# Designing a Minibinder Against a Cysteine Dioxygenase Family Protein

A tyrosine in a surface loop marks the binding site on this target, a cysteine dioxygenase family protein from Alcaligenaceae. The starting binder is a 64-residue miniprotein that lays two helices against the site. Every structure and every outcome described here is computed, and none is measured.

Target sequence: MIEIGNEDVETSSLLRGLVERVEAACMGAVASLPAEVGGALIECSAAGSLLRPEHRIGSASSYTRHILHADPKGRFAIVALVWQPGQYTLVHGHYTWCAYCVVQGSLQEEQYAYDRVTQQAQLTRTVDRSVGACGYGHGGTEQIHRLGNGGNEPAVSIHIYGVDGERVSTHVNRLVKAA

Starting binder: MDLKKASVMEFPKEHEKFMAKRKVLTDKIYVHPQNFSKEELAELRKQLRALEEEWDEFLKQVFG

Modelled complex:
């Protein structure tokens, strides 16, 4: 007898565990929230796959978002992003806290410093993000970046944003002009 | 009140209030700029910049 769906049960259990850890972090102080969420994401991603096969499907036209979980109380959303080769964000900061972790392939993260006088961002370094690489931040202009797939293979990352699930595409990315 | 002691539920409320205020300005500047003079648009952009700077300071106070 072949046991079908065992990977689906493990994936669902790992995602539930991540959700419970983010919910617990949301019961604590807001100041520690991005770091605690980042830590939970790292640990749960390392323990196994948080994604079903359909969450790894991208699009030829742009990077793709798959909502994995939206908090019923609107405190956070967990989203898989799928990046075909050559797919990038615009240069942006964030209007809220966030964390991410690469779980397939690799991403390139261009990091920027913000000049309040000119309201422009200056590229300061580019970092390669392989599987297991993570970042987190509390928003504003201190963590401006452009994220994308500079390689030849599809990439997938998991992101947690401090917004209601229906606000993921409109209330997170703060576009910034590059110098 | 001490914003570092604020519950996580208070942060989403402040975020929504900020985004709503921002939308009022961006609708005027980017969706309906033809309804405003060059001078009025310059003032609206100044207000948007100030609002975003206030939000950036709020984030630093809450998370920093």
């Amino acid at each position: 007898m072949i046991e079908i769906g065992n990977e689906d049960v493990e994936t669902s259990s790992l995602l539930r565990g991540l959700v419970e850890r983010v919910e617990a972090a949301c019961m604590g102080a807001v100041a520690s929230l991005p770091a605690e969420v980042g830590g939970a994401l790292i640990e749960c991603s390392a323990a196994g796959s948080l994604l079903r096969p359909e969450h790894r499907i991208g699009s030829a036209s742009s990077y793709t978002r798959h909502i994995l979980h939206a908090d019923p109380k609107g405190r956070f959303a967990i989203v898989a992003l799928v990046w075909q080769p050559g797919q990038y964000t615009l240069v942006h900061g964030h209007y809220t806290w966030c964390a991410y972790c690469v779980v397939q392939g690799s991403l390139q993260e261009e990091q920027y410093a913000y000049d309040r006088v000119t309201q422009q961002a200056q590229l300061t370094r580019t970092v390669d993000r392989s599987v297991g690489a993570c970042g987190y931040g509390h928003g504003g202009t201190e963590q401006i970046h452009r994220l994308g797939n500079g390689g030849n293979e599809p990439a997938v990352s998991i992101h947690i944003y401090g917004v209601d699930g229906e606000r993921v595409s409109t209330h997170v990315n703060r576009l910034v002009k590059a110098a | 009140m001490d914003l570092k002691k604020a519950s996580v539920m208070e942060f989403p409320k402040e975020h929504e209030k900020f985004m709503a205020k921002r939308k009022v300005l961006t609708d005027k500047i980017y969706v309906h700029p033809q309804n405003f003079s060059k001078e009025e648009l310059a003032e609206l952009r100044k207000q948007l910049r100030a609002l975003e700077e206030e939000w950036d300071e709020f984030l630093k106070q809450v998370f920093g």

The binder's first helix meets the target's Tyr95 through His15, Phe18, Met19 and Arg22, and its second through Glu52 and Trp55. Nearby, the binder's Phe11 and Phe63 rest against the target's Val30 and Trp97. Each design mutates the best design so far, initially the starting binder, and is compared with it.

## Design 1: E52M

With E52M, the binder is predicted to bind much more weakly. Glu52, in the second helix, hydrogen-bonds to the target's Tyr95 and forms a salt bridge with its Arg174. Methionine has no charge and is a poor hydrogen-bond partner, which probably explains why no reliable binding position emerges.

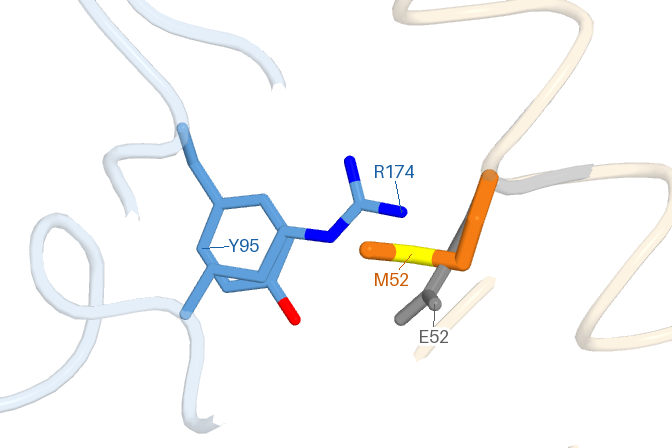
E52M is laid onto the earlier pose beside Tyr95 and Arg174, with the old side chain gray, the new one orange and target residues blue. Only one of the repeated predictions is pictured each time, with dashes for its possible hydrogen bonds; some don't hold up in repeat predictions, and the text doesn't count them.

## Design 2: D56N

D56N makes predicted binding far weaker. One turn beyond Glu52, the binder's Asp56 lies against the target's Gly140 and also pairs with Arg174. Asparagine keeps the shape but removes the charge. Losing the salt bridge may matter in this sequence, though the modelled complex is too uncertain to show it.

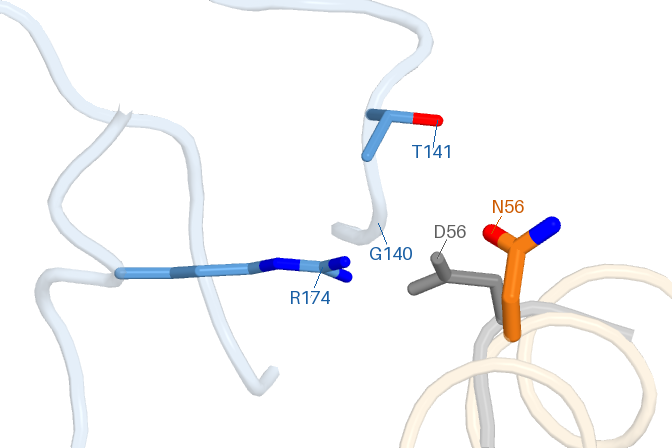
D56N is overlaid on the earlier pose near the target's Gly140, Thr141 and Arg174.

## Design 3: F11Y and D56L

Combining F11Y and D56L greatly weakens predicted binding. Phe11, in the first helix, sits against the target's Val30, Thr96 and Trp97. Tyrosine adds a hydroxyl to this largely nonpolar contact, while leucine at 56 cannot pair with the target's Arg174. No dependable pose results, and either mutation could be responsible.

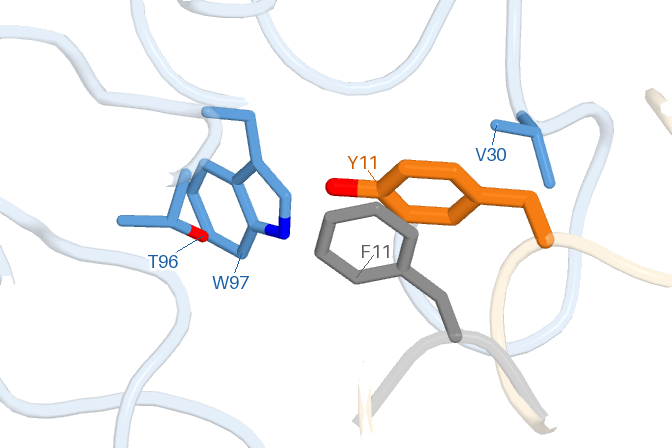
F11Y is shown with the target's Val30, Thr96 and Trp97.

## Design 4: E53D and F63K

The binder carrying E53D and F63K is predicted to bind far more weakly. Glu53 only grazes the target's Arg116, whereas Phe63, at the end of the second helix, nestles among the target's Val30, Ala31, Pro34, Trp97 and His138. A charged lysine seems ill suited to replace that ring, but the binder's placement is uncertain and this pair alone cannot separate the effects.

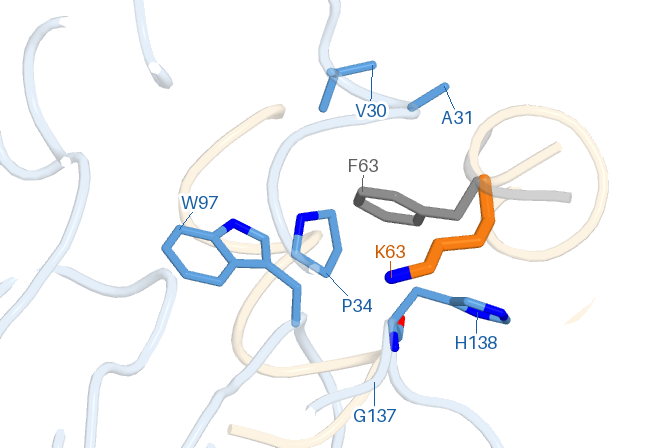
F63K is superimposed on the earlier pose among the target's Val30, Ala31, Pro34, Trp97, Gly137 and His138.

## Design 5: F11H and F18L

Predicted binding falls sharply with F11H and F18L. Histidine puts a smaller, more polar ring where Phe11 meets the target's Val30 and Trp97, and leucine removes the ring that Phe18 lays against the target's Tyr95. Either could loosen the first helix, but there is no trustworthy pose to distinguish them.

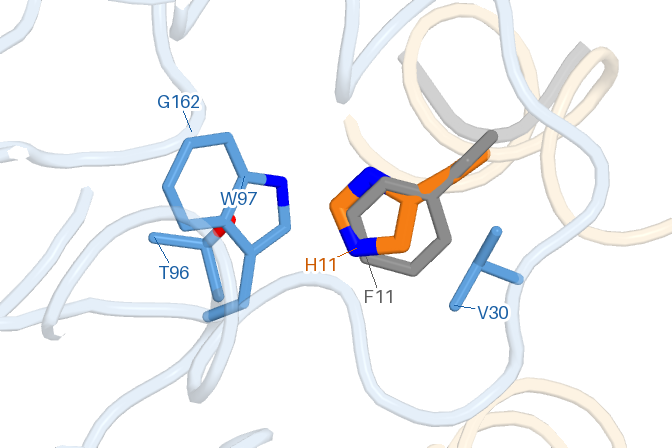
F11H appears with the target's Val30, Thr96, Trp97 and Gly162.

## Design 6: E52F and V62I

E52F with V62I also gives much weaker predicted binding. Isoleucine modestly enlarges a side chain touching the target's Val30. Phenylalanine, like methionine before it, cannot reproduce Glu52's polar bonds to the target's Tyr95 and Arg174. That shared loss is the likelier cause, although the complex is again poorly defined.

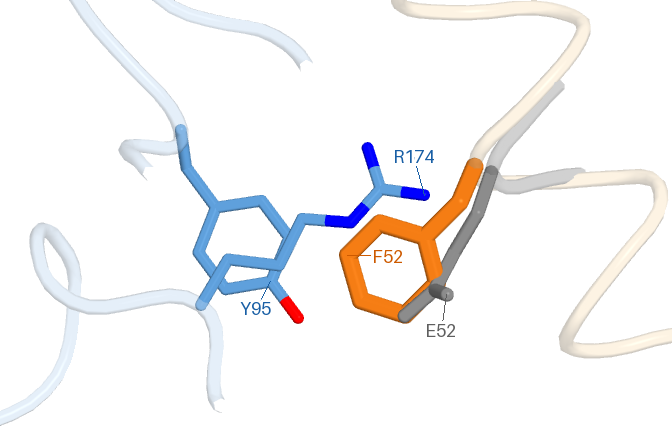
E52F is placed on the earlier pose beside the target's Tyr95 and Arg174.

## Design 7: R49Q

R49Q leaves predicted binding essentially unchanged. Arg49, in the second helix, both touches and hydrogen-bonds to the target's Gln119. Glutamine keeps the contact without the bond, suggesting that neither this bond nor the positive charge is essential. The mutation is not kept.

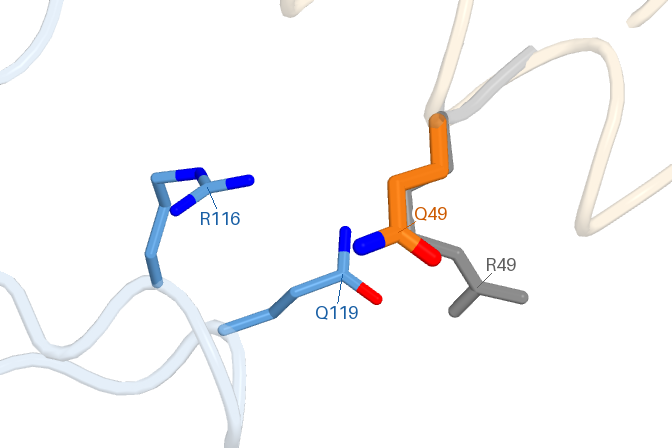
R49Q is shown near the target's Arg116 and Gln119.

## Design 8: R22H

After R22H, the binder is predicted to bind much more weakly and has no well-defined position. Arg22 extends from the first helix to lie against the target's Tyr95 and hydrogen-bond to it. Histidine is shorter and stiffer, and probably cannot do both.

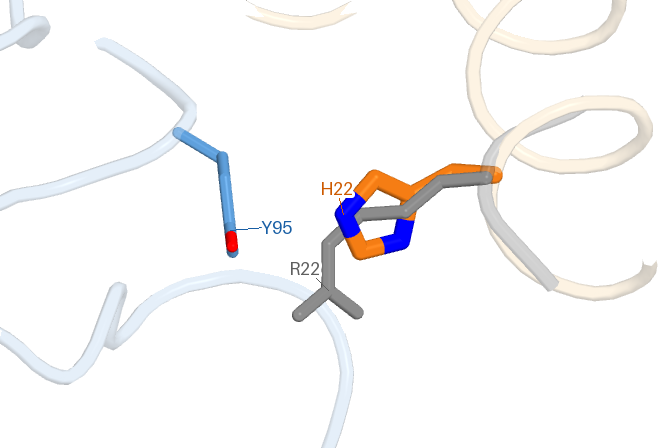
R22H is laid onto the earlier pose next to the target's Tyr95.

## Design 9: E53D

On its own, E53D makes little difference to predicted binding. Aspartate forms a salt bridge with the target's Arg116, which glutamate only brushed. Meanwhile, the binder's Val8 and Phe63 lose contact with the target's Arg75 and Ala31, respectively, perhaps offsetting the gain. This result points to F63K as the damaging mutation in design 4. The starting binder remains the best design so far.

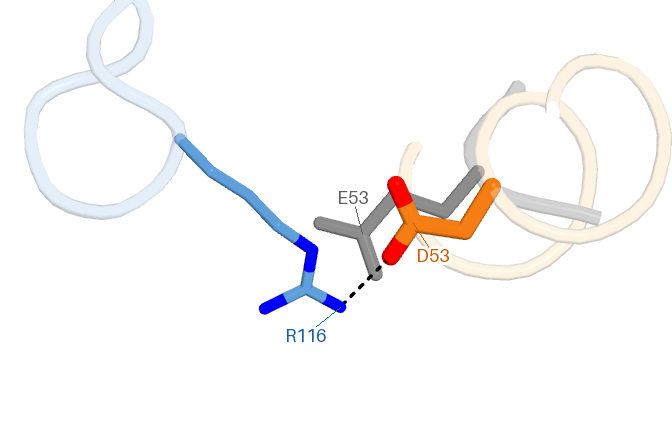
E53D is shown beside the target's Arg116.

## Design 10: L59A and V62T

Together, L59A and V62T make predicted binding far weaker. Leu59, in the second helix, covers the target's Gly139, whereas alanine only just reaches the neighboring His138. Thr62 still touches the target's Val30 but is more polar than valine. The binder also loses the same Val8 and Phe63 contacts as in design 9. Reduced nonpolar packing is a plausible cause, though neither mutation is tested alone.

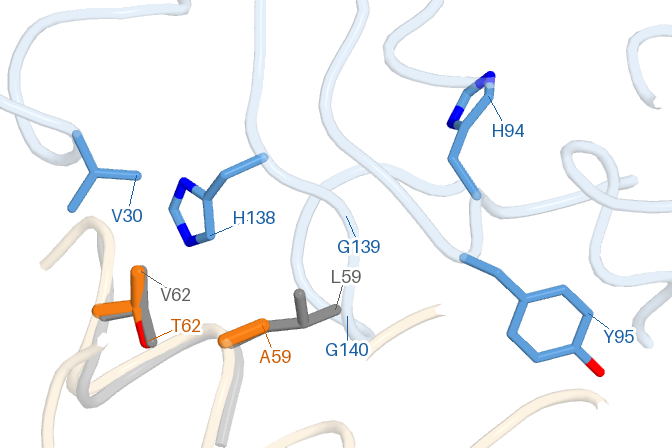
L59A and V62T are shown with the target's Val30, His94, Tyr95, His138, Gly139 and Gly140.

## Design 11: A6L and R49N

With A6L and R49N, the binder is predicted to bind more tightly. Leu6, in the loop before the first helix, only skims the target's Val30, as alanine did. Asn49 preserves arginine's contact and hydrogen bond with the target's Gln119, and the binder's Met9 gains a contact with the target's Lys73. These small shifts do not clearly explain the gain or assign it to one mutation. Both are carried forward in what is now the best design so far.

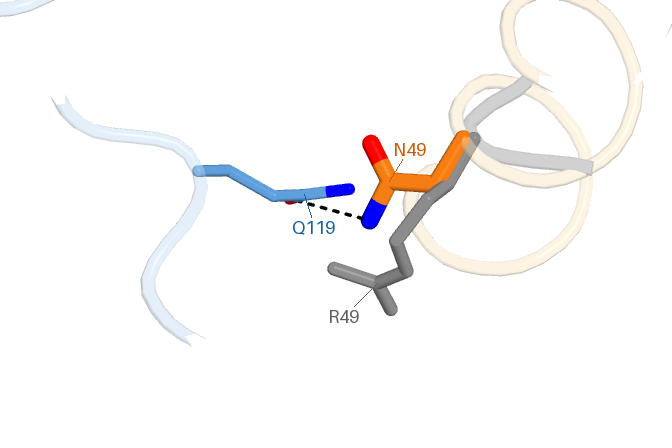
R49N is shown beside the target's Gln119.

## Design 12: D56N

In this new background, D56N leaves predicted binding about the same. The salt bridge to the target's Arg174 disappears, but asparagine hydrogen-bonds to the backbone and side chain of the target's Thr141. The binder's Leu6 settles against the target's Val30 and forms a backbone hydrogen bond with it, while Val62 loses its contact there and Asn49 stops packing against the target's Gln119.

The new bonds may compensate for the lost charge. Comparison with design 2 shows that a mutation's effect can depend on the surrounding sequence. Asp56 stays.

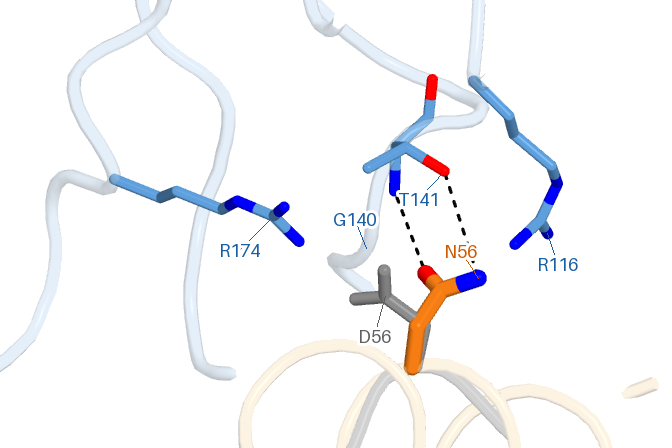
D56N appears among the target's Arg116, Gly140, Thr141 and Arg174.

## Design 13: F11M

Predicted binding is weaker with F11M. Methionine gives up the ring's contacts with the target's Thr96 and Trp97 and scarcely reaches Val30. The binder's His15 also loses contact with Thr96. Its Glu53 gains a hydrogen bond to the target's Gln119, apparently too little to make up for the lost packing.

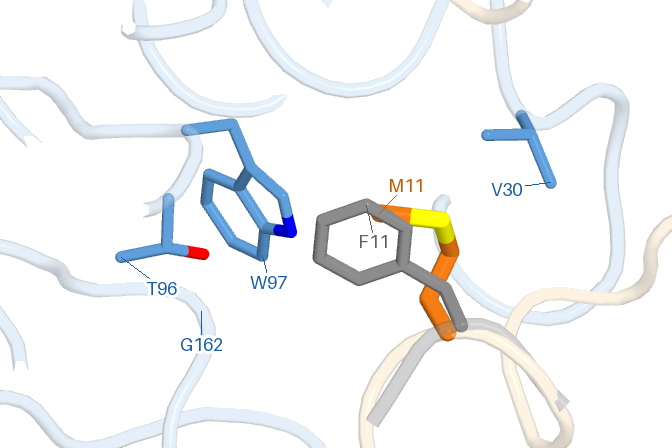
F11M is shown with the target's Val30, Thr96, Trp97 and Gly162.

## Design 14: F11V and F63Y

Pairing F11V with F63Y yields roughly unchanged predicted binding. Valine, like methionine, loses the target's Thr96 and Trp97, and the binder's His15 again parts from Thr96. Tyr63 keeps phenylalanine's contacts except the target's Ala31, and adds a backbone hydrogen bond with the target's His138.

Elsewhere, the binder's Glu53, Trp55 and Asp56 gain interactions with the target's Gln119, Tyr95 and Arg174, respectively, while Val62 leaves the target's Val30. Gains along the second helix may balance the loss at 11, but neither mutation is isolated. Neither is kept.

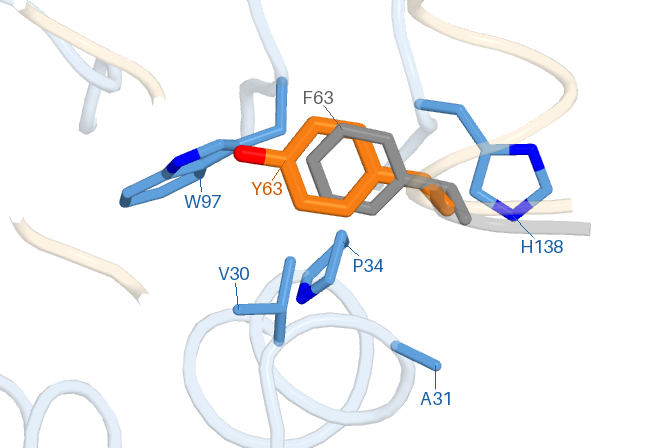
F63Y is shown among the target's Val30, Ala31, Pro34, Trp97 and His138.

## Design 15: P12K

P12K strengthens predicted binding. Pro12, in the first helix, makes only glancing contact with the target's Gly74 and Arg75, whereas lysine rests against Gly74. Replacing proline also restores a backbone NH and may let the helix settle. The binder's Leu6 now packs against the target's Val30 and shares a backbone hydrogen bond with it.

The binder loses Met9's contact with the target's Lys73, Glu16's salt bridge with Arg167 and Asn49's packing against Gln119. The improved fit near its N terminus apparently outweighs these losses, and the mutation is kept.

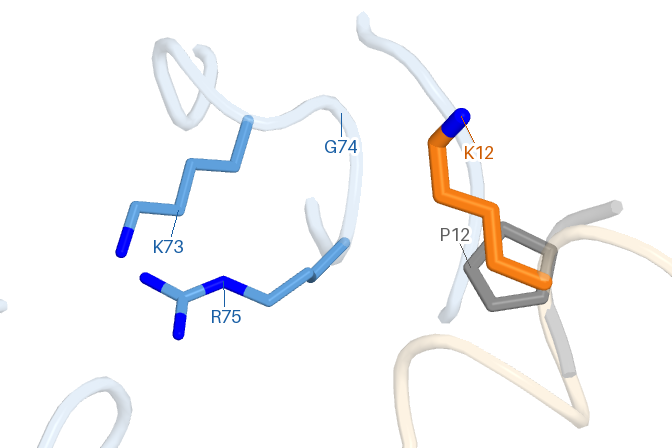
P12K is shown near the target's Lys73, Gly74 and Arg75.

## What the target wants from a binder

The best design overall is design 15, which carries A6L, P12K and R49N. It is predicted to bind much more tightly than the starting binder, with a confidently modelled interface.

Final binder: MDLKKLSVMEFKKEHEKFMAKRKVLTDKIYVHPQNFSKEELAELRKQLNALEEEWDEFLKQVFG

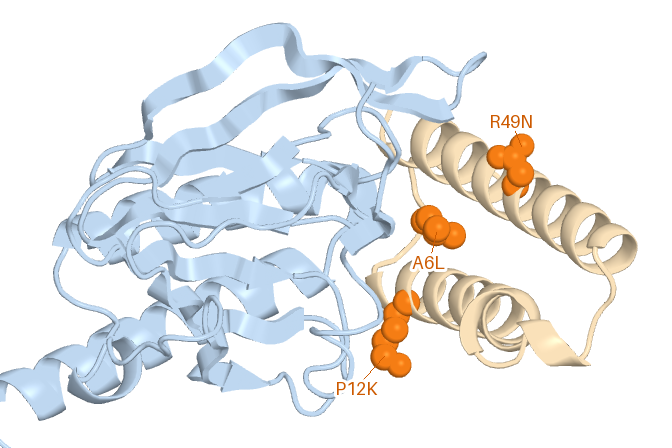
The final complex shows the target in pale blue and the binder in pale orange, with side chains that differ from the start as orange spheres.

Around the target's Tyr95, the predictions favor a long hydrogen-bond donor, arginine, at binder position 22 and a glutamate at 52 that also pairs with the target's Arg174. The binder's His15, Phe18, Met19 and Trp55 complete this cluster, though none is tested alone. Aspartate is the safer choice at 56, since asparagine is tolerated in only one of two backgrounds.

Near the target's Val30 and Trp97, the predictions favor an aromatic ring at 63 and phenylalanine at 11, although valine at 11 is tolerated alongside Tyr63. They also support keeping the nonpolar pair Leu59 and Val62. At the edges, they favor lysine over proline at 12 and the combination of Leu6 and Asn49, while positions 49 and 53 each accept some variation.

The mutations to avoid, according to these predictions, are nonpolar residues at 52, histidine at 22, lysine at 63, methionine at 11, and L59A together with V62T.